Researcher: The target is an OmpA-like domain-containing protein from Pseudoalteromonas: MRETLFIICLLFSGAAAAATESSSQSKINKLYSYSEYGGGDVIVKLSGNGPSCLAGYWLKKTDPGFQANLSILLAAYHANKDIVVTGHTDQIWSGSSGKYCHVYSVSYR

The starting nanobody, numbered sequentially along its chain, is: QVQLVESGGGLVQPGGSLRLSCAASGITSSGYVAGWYRQAPGKQRELVARSFLDDPTIYADSVKGRFTISRDNDKSTVYLQMNSLKPEDTAVYYCNIQERPASRTRAIDSWGQGTQVTVSS

Modelled complex:
């Protein structure tokens, strides 16, 4: 009589996660507004950009948090304060050959 | 719908000049990334020039100092000035415009039909 051994292989697939990355706590070097591209895109560069976001970060005008994030950036830039920017590493700005990551959040310390 | 029509190609002698034009219609704003590409017979399409928003224009090494991309936003027209033309510049030249609609994260590319440039004696 044949014994049939059923080996159940459980394959665990790693979930593909949306990747975000935080900058170093650092100062703003550049803040530019493009009134027409993307309907009002803004870019920011820090002195300590994250390793996946080497050029900086970008804000999309239609994001619900656009005005709040821009206000935080303006205040930090004027006051020369350190901030942390967290960006989506898979959402690169199309207006440059450099890697600007789409802003997820902006924070003071 | 964005439509791109290239013009200004033709036959020219080595050392000559041509100015290519790309007339764009259906563009929603003057905020776009513009470029020129070329394809010679039996070769892959290659970048010639690309004008970005926040960094220097990128030129292919083979055309630096001879070609200049420019634009007239009032006419929604992109130009490629080609000076000191060489037989190696013979190709079909394509205009590319990249827009990013405000509601999208990724850009959308539009291409023209191409214009022939032939450089020969």
């Amino acid at each position: 009589m044949r014994e049939t051994l059923f080996i159940i292989c459980l394959l665990f697939s790693g979930a593909a996660a949306a990747a975000t990355e935080s900058s170093s706590q650092s100062k703003i070097n550049k803040l530019y507004s493009y009134s027409e591209y993307g309907g009002g895109d803004v870019i920011v560069k820090l002195s300590g950009n994250g390793p996946s976001c080497l050029a900086g970060y970008w804000l999309k005008k239609t994001d619900p948090g656009f005005q709040a994030n821009l206000s935080i950036l303006l205040a930090a830039y004027h006051a020369n304060k350190d901030i942390v920017v967290t960006g989506h590493t898979d959402q690169i700005w199309s207006g440059s050959s450099g890697k600007y990551c789409h802003v997820y959040s902006v924070s003071y310390r | 719908q964005v439509q791109l029509v290239e013009s200004g190609g033709g036959l020219v002698q080595p050392g000559g000049s041509l100015r290519l034009s790309c007339a764009a219609s259906g563009i929603t704003s003057s905020g776009y990334v513009a470029g020129w590409y070329r394809q010679a017979p039996g070769k892959q399409r290659e970048l010639v020039a690309r004008s970005f928003l926040d960094d220097p224009t990128i030129y292919a090494d083979s055309v630096k100092g001879r070609f200049t991309i420019s634009r007239d936003n009032d006419k929604s027209t992109v130009y490629l000035q080609m000076n000191s033309l060489k037989p190696e510049d013979t190709a079909v030249y394509y205009c590319n415009i990249q827009e990013r609609p405000a509601s999208r994260t990724r850009a959308i590319d539009s291409w023209g039909q191409g214009t022939q440039v032939t450089v020969s004696s």

Modeller: All structures and binding outcomes here are computed predictions, not measurements.

Researcher: Does the Y32G/L53Q variant bind more tightly than the starting design?

Modeller: No, far less tightly, by prediction. Binder Leu53 in CDR2 originally nestles among target Tyr34, Tyr37, Trp93 and Gly95, while binder Tyr32 only grazes Tyr37. The variant cannot be placed reliably. Polar glutamine probably suits that aromatic patch poorly, though glycine may also loosen CDR1. The starting design remains the baseline.

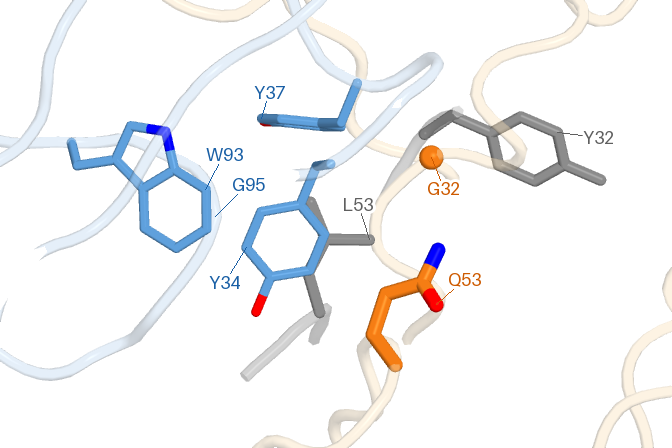
L53Q and Y32G, with old side chains gray, new ones orange, and target Tyr34, Tyr37, Trp93 and Gly95 blue. Each close-up shows one of several predicted models, with close polar atoms joined by dashes; some don't hold up in repeat predictions, and the text doesn't count them.

Researcher: If we swap in G31S/D55Y/T105V/A107S, does the binder hold on any differently?

Modeller: Yes, its predicted hold is much weaker. In the baseline, binder Asp55 hydrogen-bonds to target Ser96 and Ser97, and binder Thr105 to target Lys60; the other two positions make little contact. No dependable complex emerges, so the blame cannot be assigned.

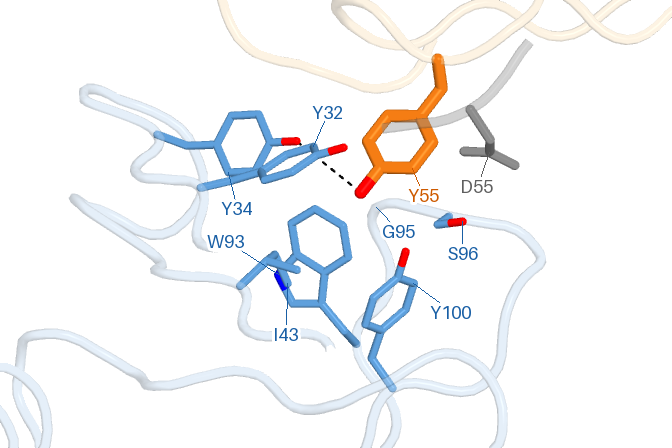
D55Y with target Tyr34, Trp93, Ser96 and Tyr100.

Researcher: What does R104S/T105I do to binding?

Modeller: Improvement, as predicted for the pair, which enters the baseline. Binder Ile105 gives up threonine's hydrogen bond to target Lys60, but lies against that lysine and His102 while keeping Trp58 and Gln91. A larger nonpolar side chain seems to fill this site better. Binder position 104 only skims Lys60 either way.

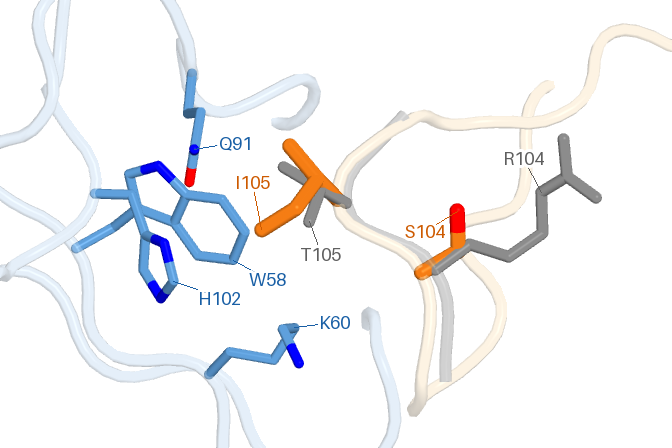
T105I and R104S with target Trp58, Lys60, Gln91 and His102.

Researcher: I'm deciding whether to order S29Y/F52L/S104T/R106K. Does it bind better or worse than the baseline?

Modeller: Neither; predicted binding is about the same, so the baseline stays. Binder Phe52 covers target Gly95, Ser96 and Ser97, whereas leucine keeps only Ser96. A new hydrogen bond from binder Leu53's backbone to target Tyr34 may compensate. Binder position 29 still meets target Glu36, and 104 and 106 remain peripheral.

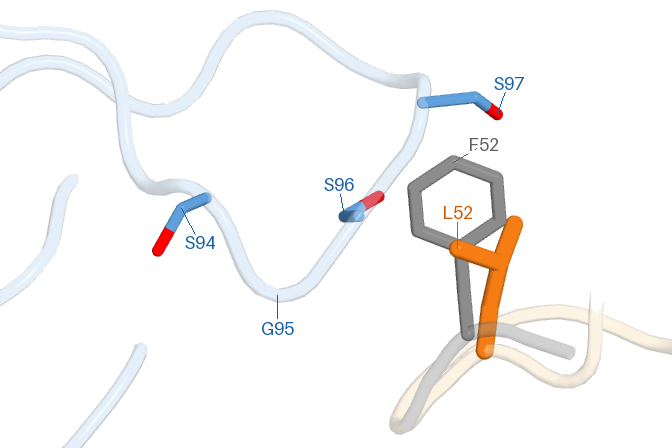
F52L with target Ser94, Gly95, Ser96 and Ser97.

Researcher: Does D54V/Q98N bind more tightly than the baseline?

Modeller: No, just as tightly in the model, and it is not kept. Binder Asp54 has a salt bridge to target Lys30 and hydrogen bonds to Ser96 and Tyr100. Valine instead leans on target Tyr32, Trp93 and Tyr100, bonding to Ser96 through its backbone. Binder Asn98 gains a hydrogen bond to target Tyr37, while binder Asp55 exchanges its Ser97 bonds for a salt bridge to target Lys45. The gains and losses may cancel.

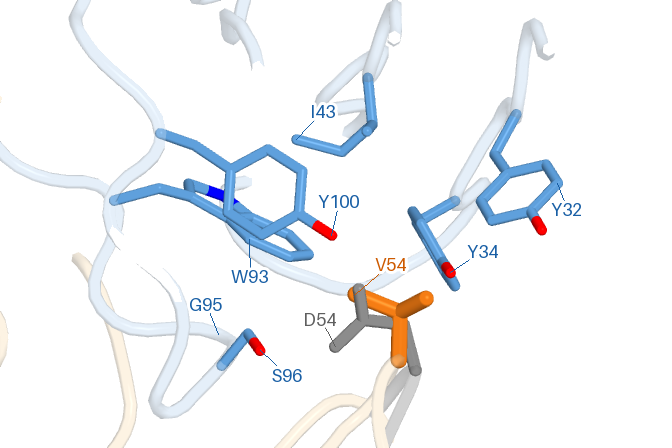
D54V with target Tyr32, Trp93, Ser96 and Tyr100.

Researcher: Does swapping in F52I/R100G/S103D/I105T change the hold?

Modeller: Yes, the computed hold falls sharply, with no trustworthy pose. Binder Arg100 normally rests against target Tyr37, Gly38, Trp58 and Lys60, hydrogen-bonds to the Gly38 backbone and forms a salt bridge with Asp41. Removing that side chain is a plausible cause, but the variant also undoes Ile105 and alters Phe52 and the marginal Ser103.

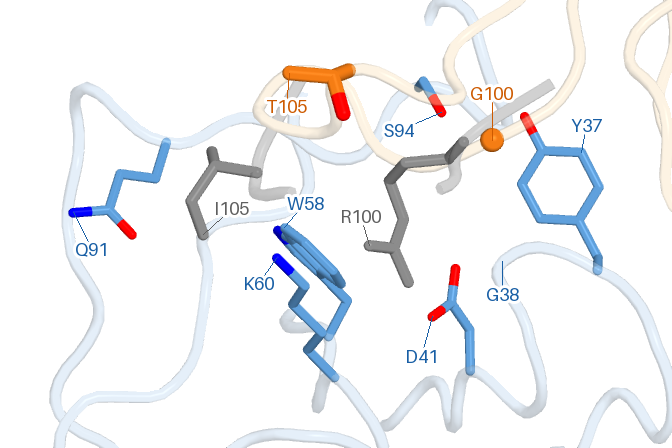
R100G and I105T with target Tyr37, Asp41, Trp58, Lys60 and Gln91.

Researcher: What is the verdict on S30G/D54L?

Modeller: Improvement in predicted binding, and both mutations carry forward. Binder Leu54 replaces aspartate's polar side-chain contacts with packing against target Tyr32, Ile43, Trp93 and Tyr100, while its backbone bonds to Gly95 and Ser96. Reaching Ile43, which valine did not, may matter. The gain comes despite binder Gly30 losing serine's hydrogen bond to target Glu36, and binder Asp55 releasing Ser97.

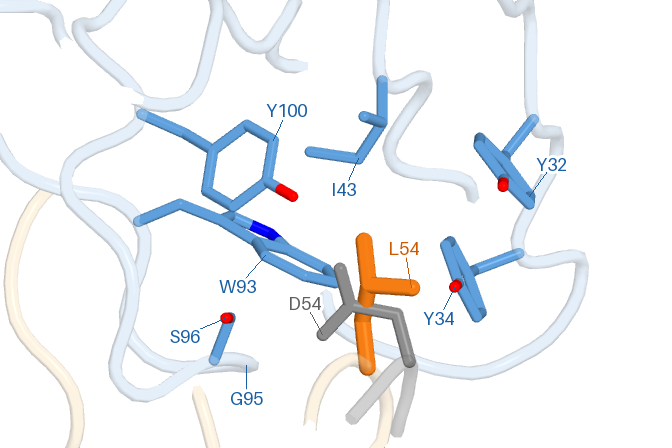
D54L with target Tyr32, Ile43, Trp93 and Tyr100.

Researcher: If I order G30R/F52L/L54P/I58W, should I expect better or worse binding?

Modeller: Worse; predicted binding drops. Binder Pro54 makes none of leucine's lasting contacts, and neighbouring Leu53 lets go of target Tyr37 and Gly95. Proline lacks a backbone NH and restricts the chain, so it may distort CDR2, where Leu52 now meets target Tyr34, Tyr37 and Trp93. Binder Trp58 retains the contact with target Ser97, and binder Arg30 gains a salt bridge to Glu36, without rescuing the variant.

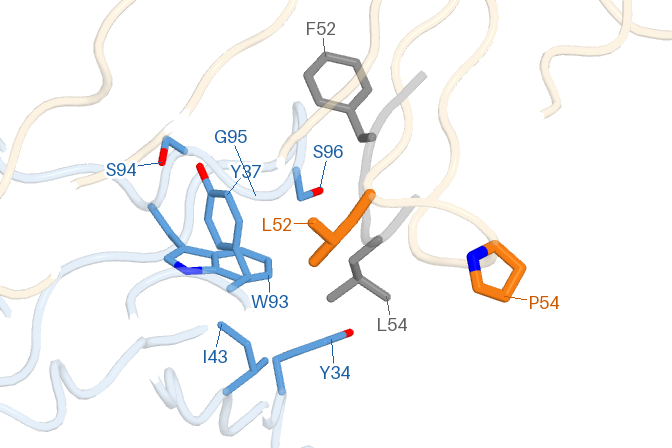
F52L and L54P with target Tyr34, Tyr37, Trp93 and Gly95.

Researcher: Is V33L/F52P/A102I/R106W tighter than the baseline?

Modeller: No, it is modelled as less tight. Binder Pro52 scarcely reaches the target loop that phenylalanine covers, and Leu54 loses its backbone bonds to target Gly95 and Ser96. That probably outweighs binder Ile102's added packing on target Gly38, Gly39 and Thr62. Binder positions 33 and 106 keep the same neighbours.

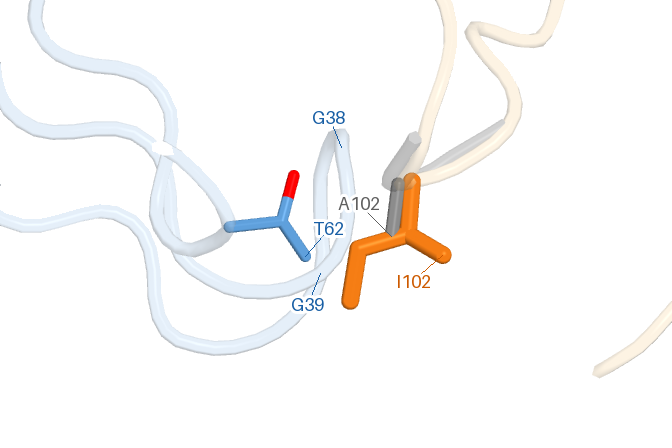
A102I with target Gly38, Gly39 and Thr62.

Researcher: With L53K/D55W/Q98Y/S103H, does the binder hold on differently?

Modeller: Yes, it is predicted to hold far worse, and its placement becomes uncertain. Lysine puts a charge where binder Leu53 meets aromatic rings, and tryptophan removes the Asp55 carboxylate that bonds to target Ser96 and Tyr100. Either could hurt, as could added bulk at the lightly engaged binder positions 98 and 103.

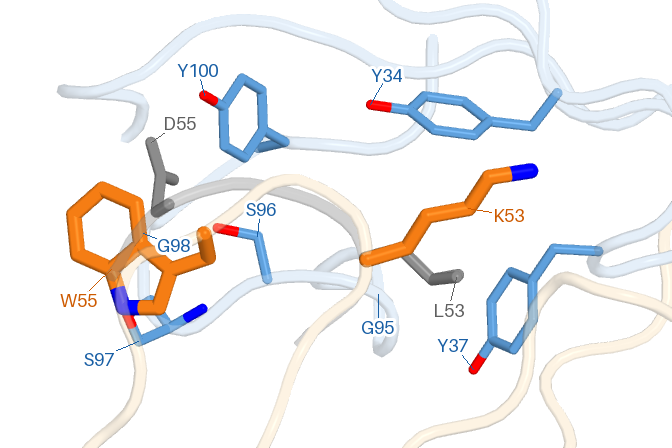
D55W and L53K, laid onto the earlier design's pose, with target Tyr34, Tyr37, Ser96 and Tyr100.

Researcher: What is the binding consequence of S103Q/D109E?

Modeller: None, by prediction, so the baseline stands. Binder Gln103 settles against target Thr62, which serine only brushes, and binder position 109 has no persistent contact with either acid. The extra contact appears to add little here.

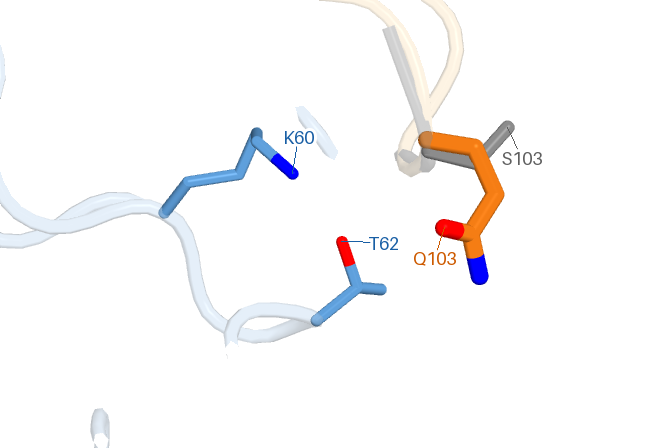
S103Q with target Lys60 and Thr62.

Researcher: I'm considering D55A/Q98L/E99R/S103Q. Better or worse?

Modeller: Better; predicted binding improves, and this becomes the baseline. Binder Ala55 gives up hydrogen bonds to target Ser96 and Tyr100, binder Leu98 and Arg99 remain at the fringe of target Tyr37, and Gln103 again meets Thr62. These contacts do not explain the gain. Removing acidic groups near the interface might lower the cost of shedding water, but no mutation is isolated.

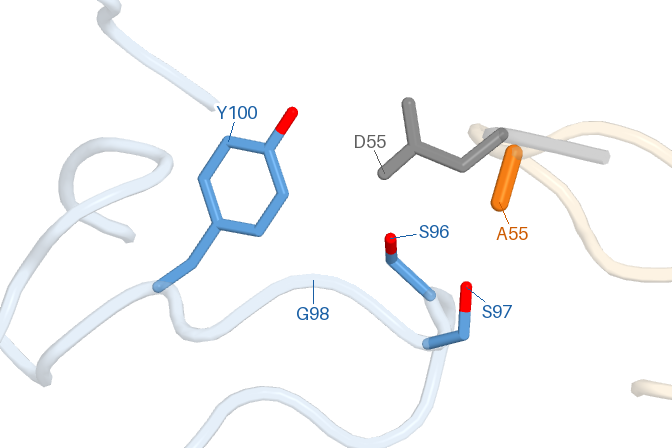
D55A with target Ser96, Ser97, Gly98 and Tyr100.

Researcher: Does L54V/A102D bind more tightly than that baseline?

Modeller: No, less tightly in the prediction. Binder Val54 keeps target Trp93 and Tyr100 but loses Tyr32, Ile43 and the backbone bond to Gly95. Binder Asp102 preserves alanine's backbone bond to target Thr62 and adds packing there. Valine's shorter reach is the likelier cause, although the new charge could contribute.

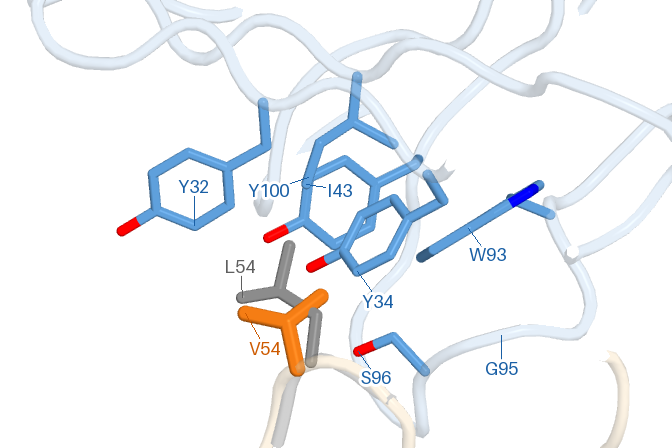
L54V with target Tyr32, Ile43, Trp93 and Gly95.

Researcher: If we swap in G31A/R100Y, does the hold change?

Modeller: Yes, the modelled hold weakens greatly. Tyrosine at binder position 100 still lies against target Tyr37, Gly38 and Trp58, but lacks arginine's Asp41 salt bridge, Gly38 hydrogen bond and Lys60 contact. This suggests that bulk alone is insufficient. Binder Ala31 also presses closer to target Glu36 and Tyr37, and may share responsibility.

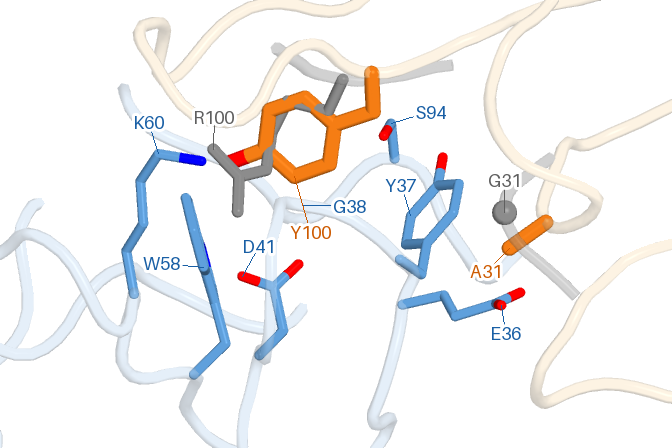
R100Y and G31A with target Glu36, Tyr37, Gly38, Asp41 and Trp58.

Researcher: Give me a verdict on the effect of S29R/V33A.

Modeller: None, as computed, and the baseline is unchanged. Binder position 29 hardly engages target Glu36 either way. Binder Ala33 loses most of valine's contact with target Tyr37 and Gly95, which suggests that this packing is dispensable.

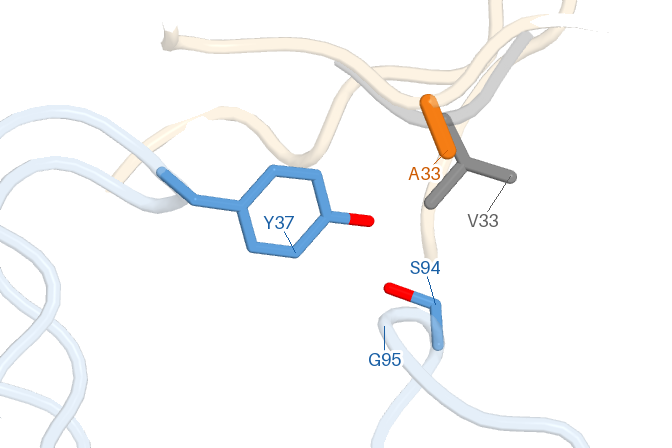
V33A with target Tyr37, Ser94 and Gly95.

Researcher: Would G30R/L53W/R100Q/Q103R be a better or worse binder to order?

Modeller: Far worse; predicted binding drops, with no convincing arrangement. Tryptophan may crowd binder Leu53's aromatic site, while neutral glutamine cannot reproduce binder Arg100's salt bridge to target Asp41. Arginines also arrive at positions beside target Glu36 and Thr62, so the causes are entangled.

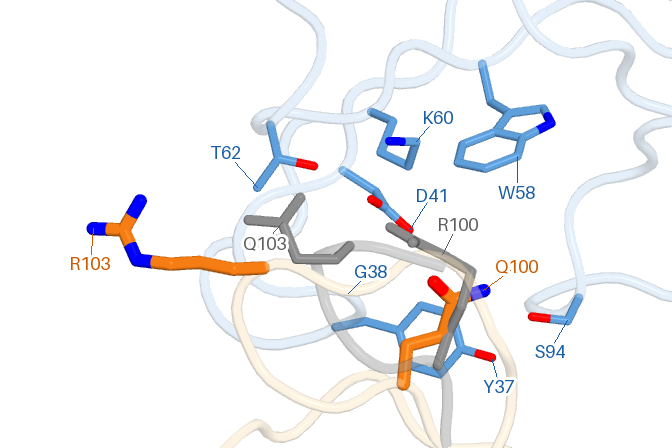
R100Q and Q103R, laid onto the earlier design's pose, with target Tyr37, Asp41, Trp58 and Thr62.

Researcher: Does L54V/Q103S bind more tightly than the baseline?

Modeller: No, it is expected to bind less tightly. Binder Val54 again loses target Tyr32, Ile43 and the Gly95 bond, while Ser103 draws back from target Thr62. Valine now accompanies a decline with different partner mutations, strengthening the inference that leucine fits better.

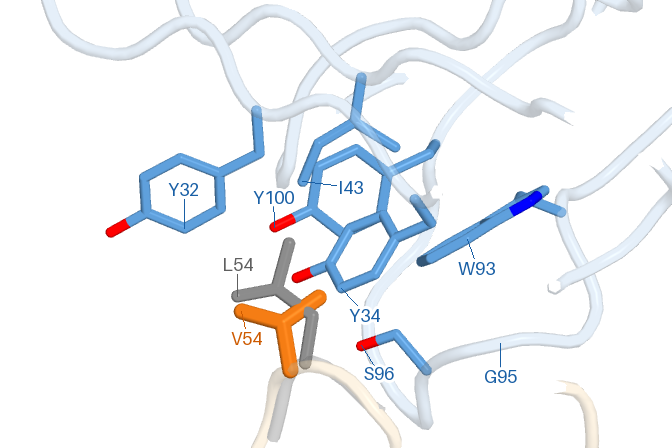
L54V with target Tyr32, Ile43, Gly95 and Tyr100.

Researcher: Which design is best overall?

Modeller: The one carrying S30G/D54L/D55A/Q98L/E99R/S103Q/R104S/T105I, which has a confidently modelled interface and is predicted to bind far better than the start: QVQLVESGGGLVQPGGSLRLSCAASGITSGGYVAGWYRQAPGKQRELVARSFLLAPTIYADSVKGRFTISRDNDKSTVYLQMNSLKPEDTAVYYCNILRRPAQSIRAIDSWGQGTQVTVSS

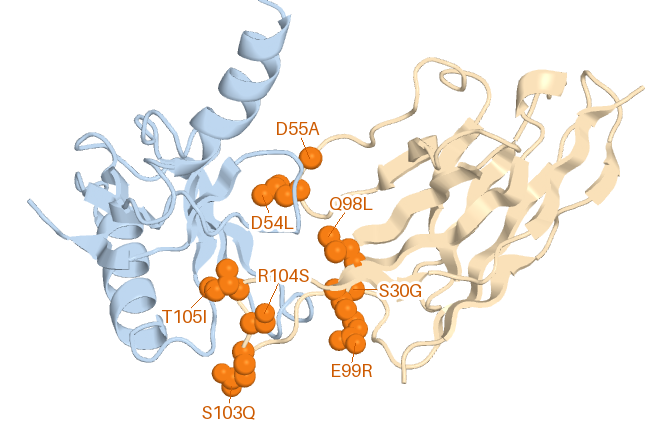
The whole final complex, with the target pale blue, the binder pale orange and side chains that differ from the start as orange spheres.

Researcher: What does this target want from a binder?

Modeller: The predictions favor nonpolar packing from CDR2 and CDR3 together with a charged anchor, although each preference is inferred from mutations made in groups.

In CDR2, they favor leucine at 53 against target Tyr34, Tyr37 and Trp93, and leucine at 54, long enough to reach target Tyr32 and Ile43. Both hydrogen-bond through their backbones to target Gly95. Binder Phe52 covers the adjoining loop, though leucine there is tolerated in one combination.

In CDR3, they favor arginine at 100, pairing with target Asp41, and isoleucine at 105, against target Trp58, Lys60, Gln91 and His102. The backbone of binder position 102 holds target Thr62, while the side-chain hydrogen bonds of binder Ser30 and Asp55 appear expendable.

The predictions argue against replacing binder Arg100, putting polar, charged or very bulky residues at 53, shortening Leu54, introducing proline at 52 or 54, or placing large aromatics at 55.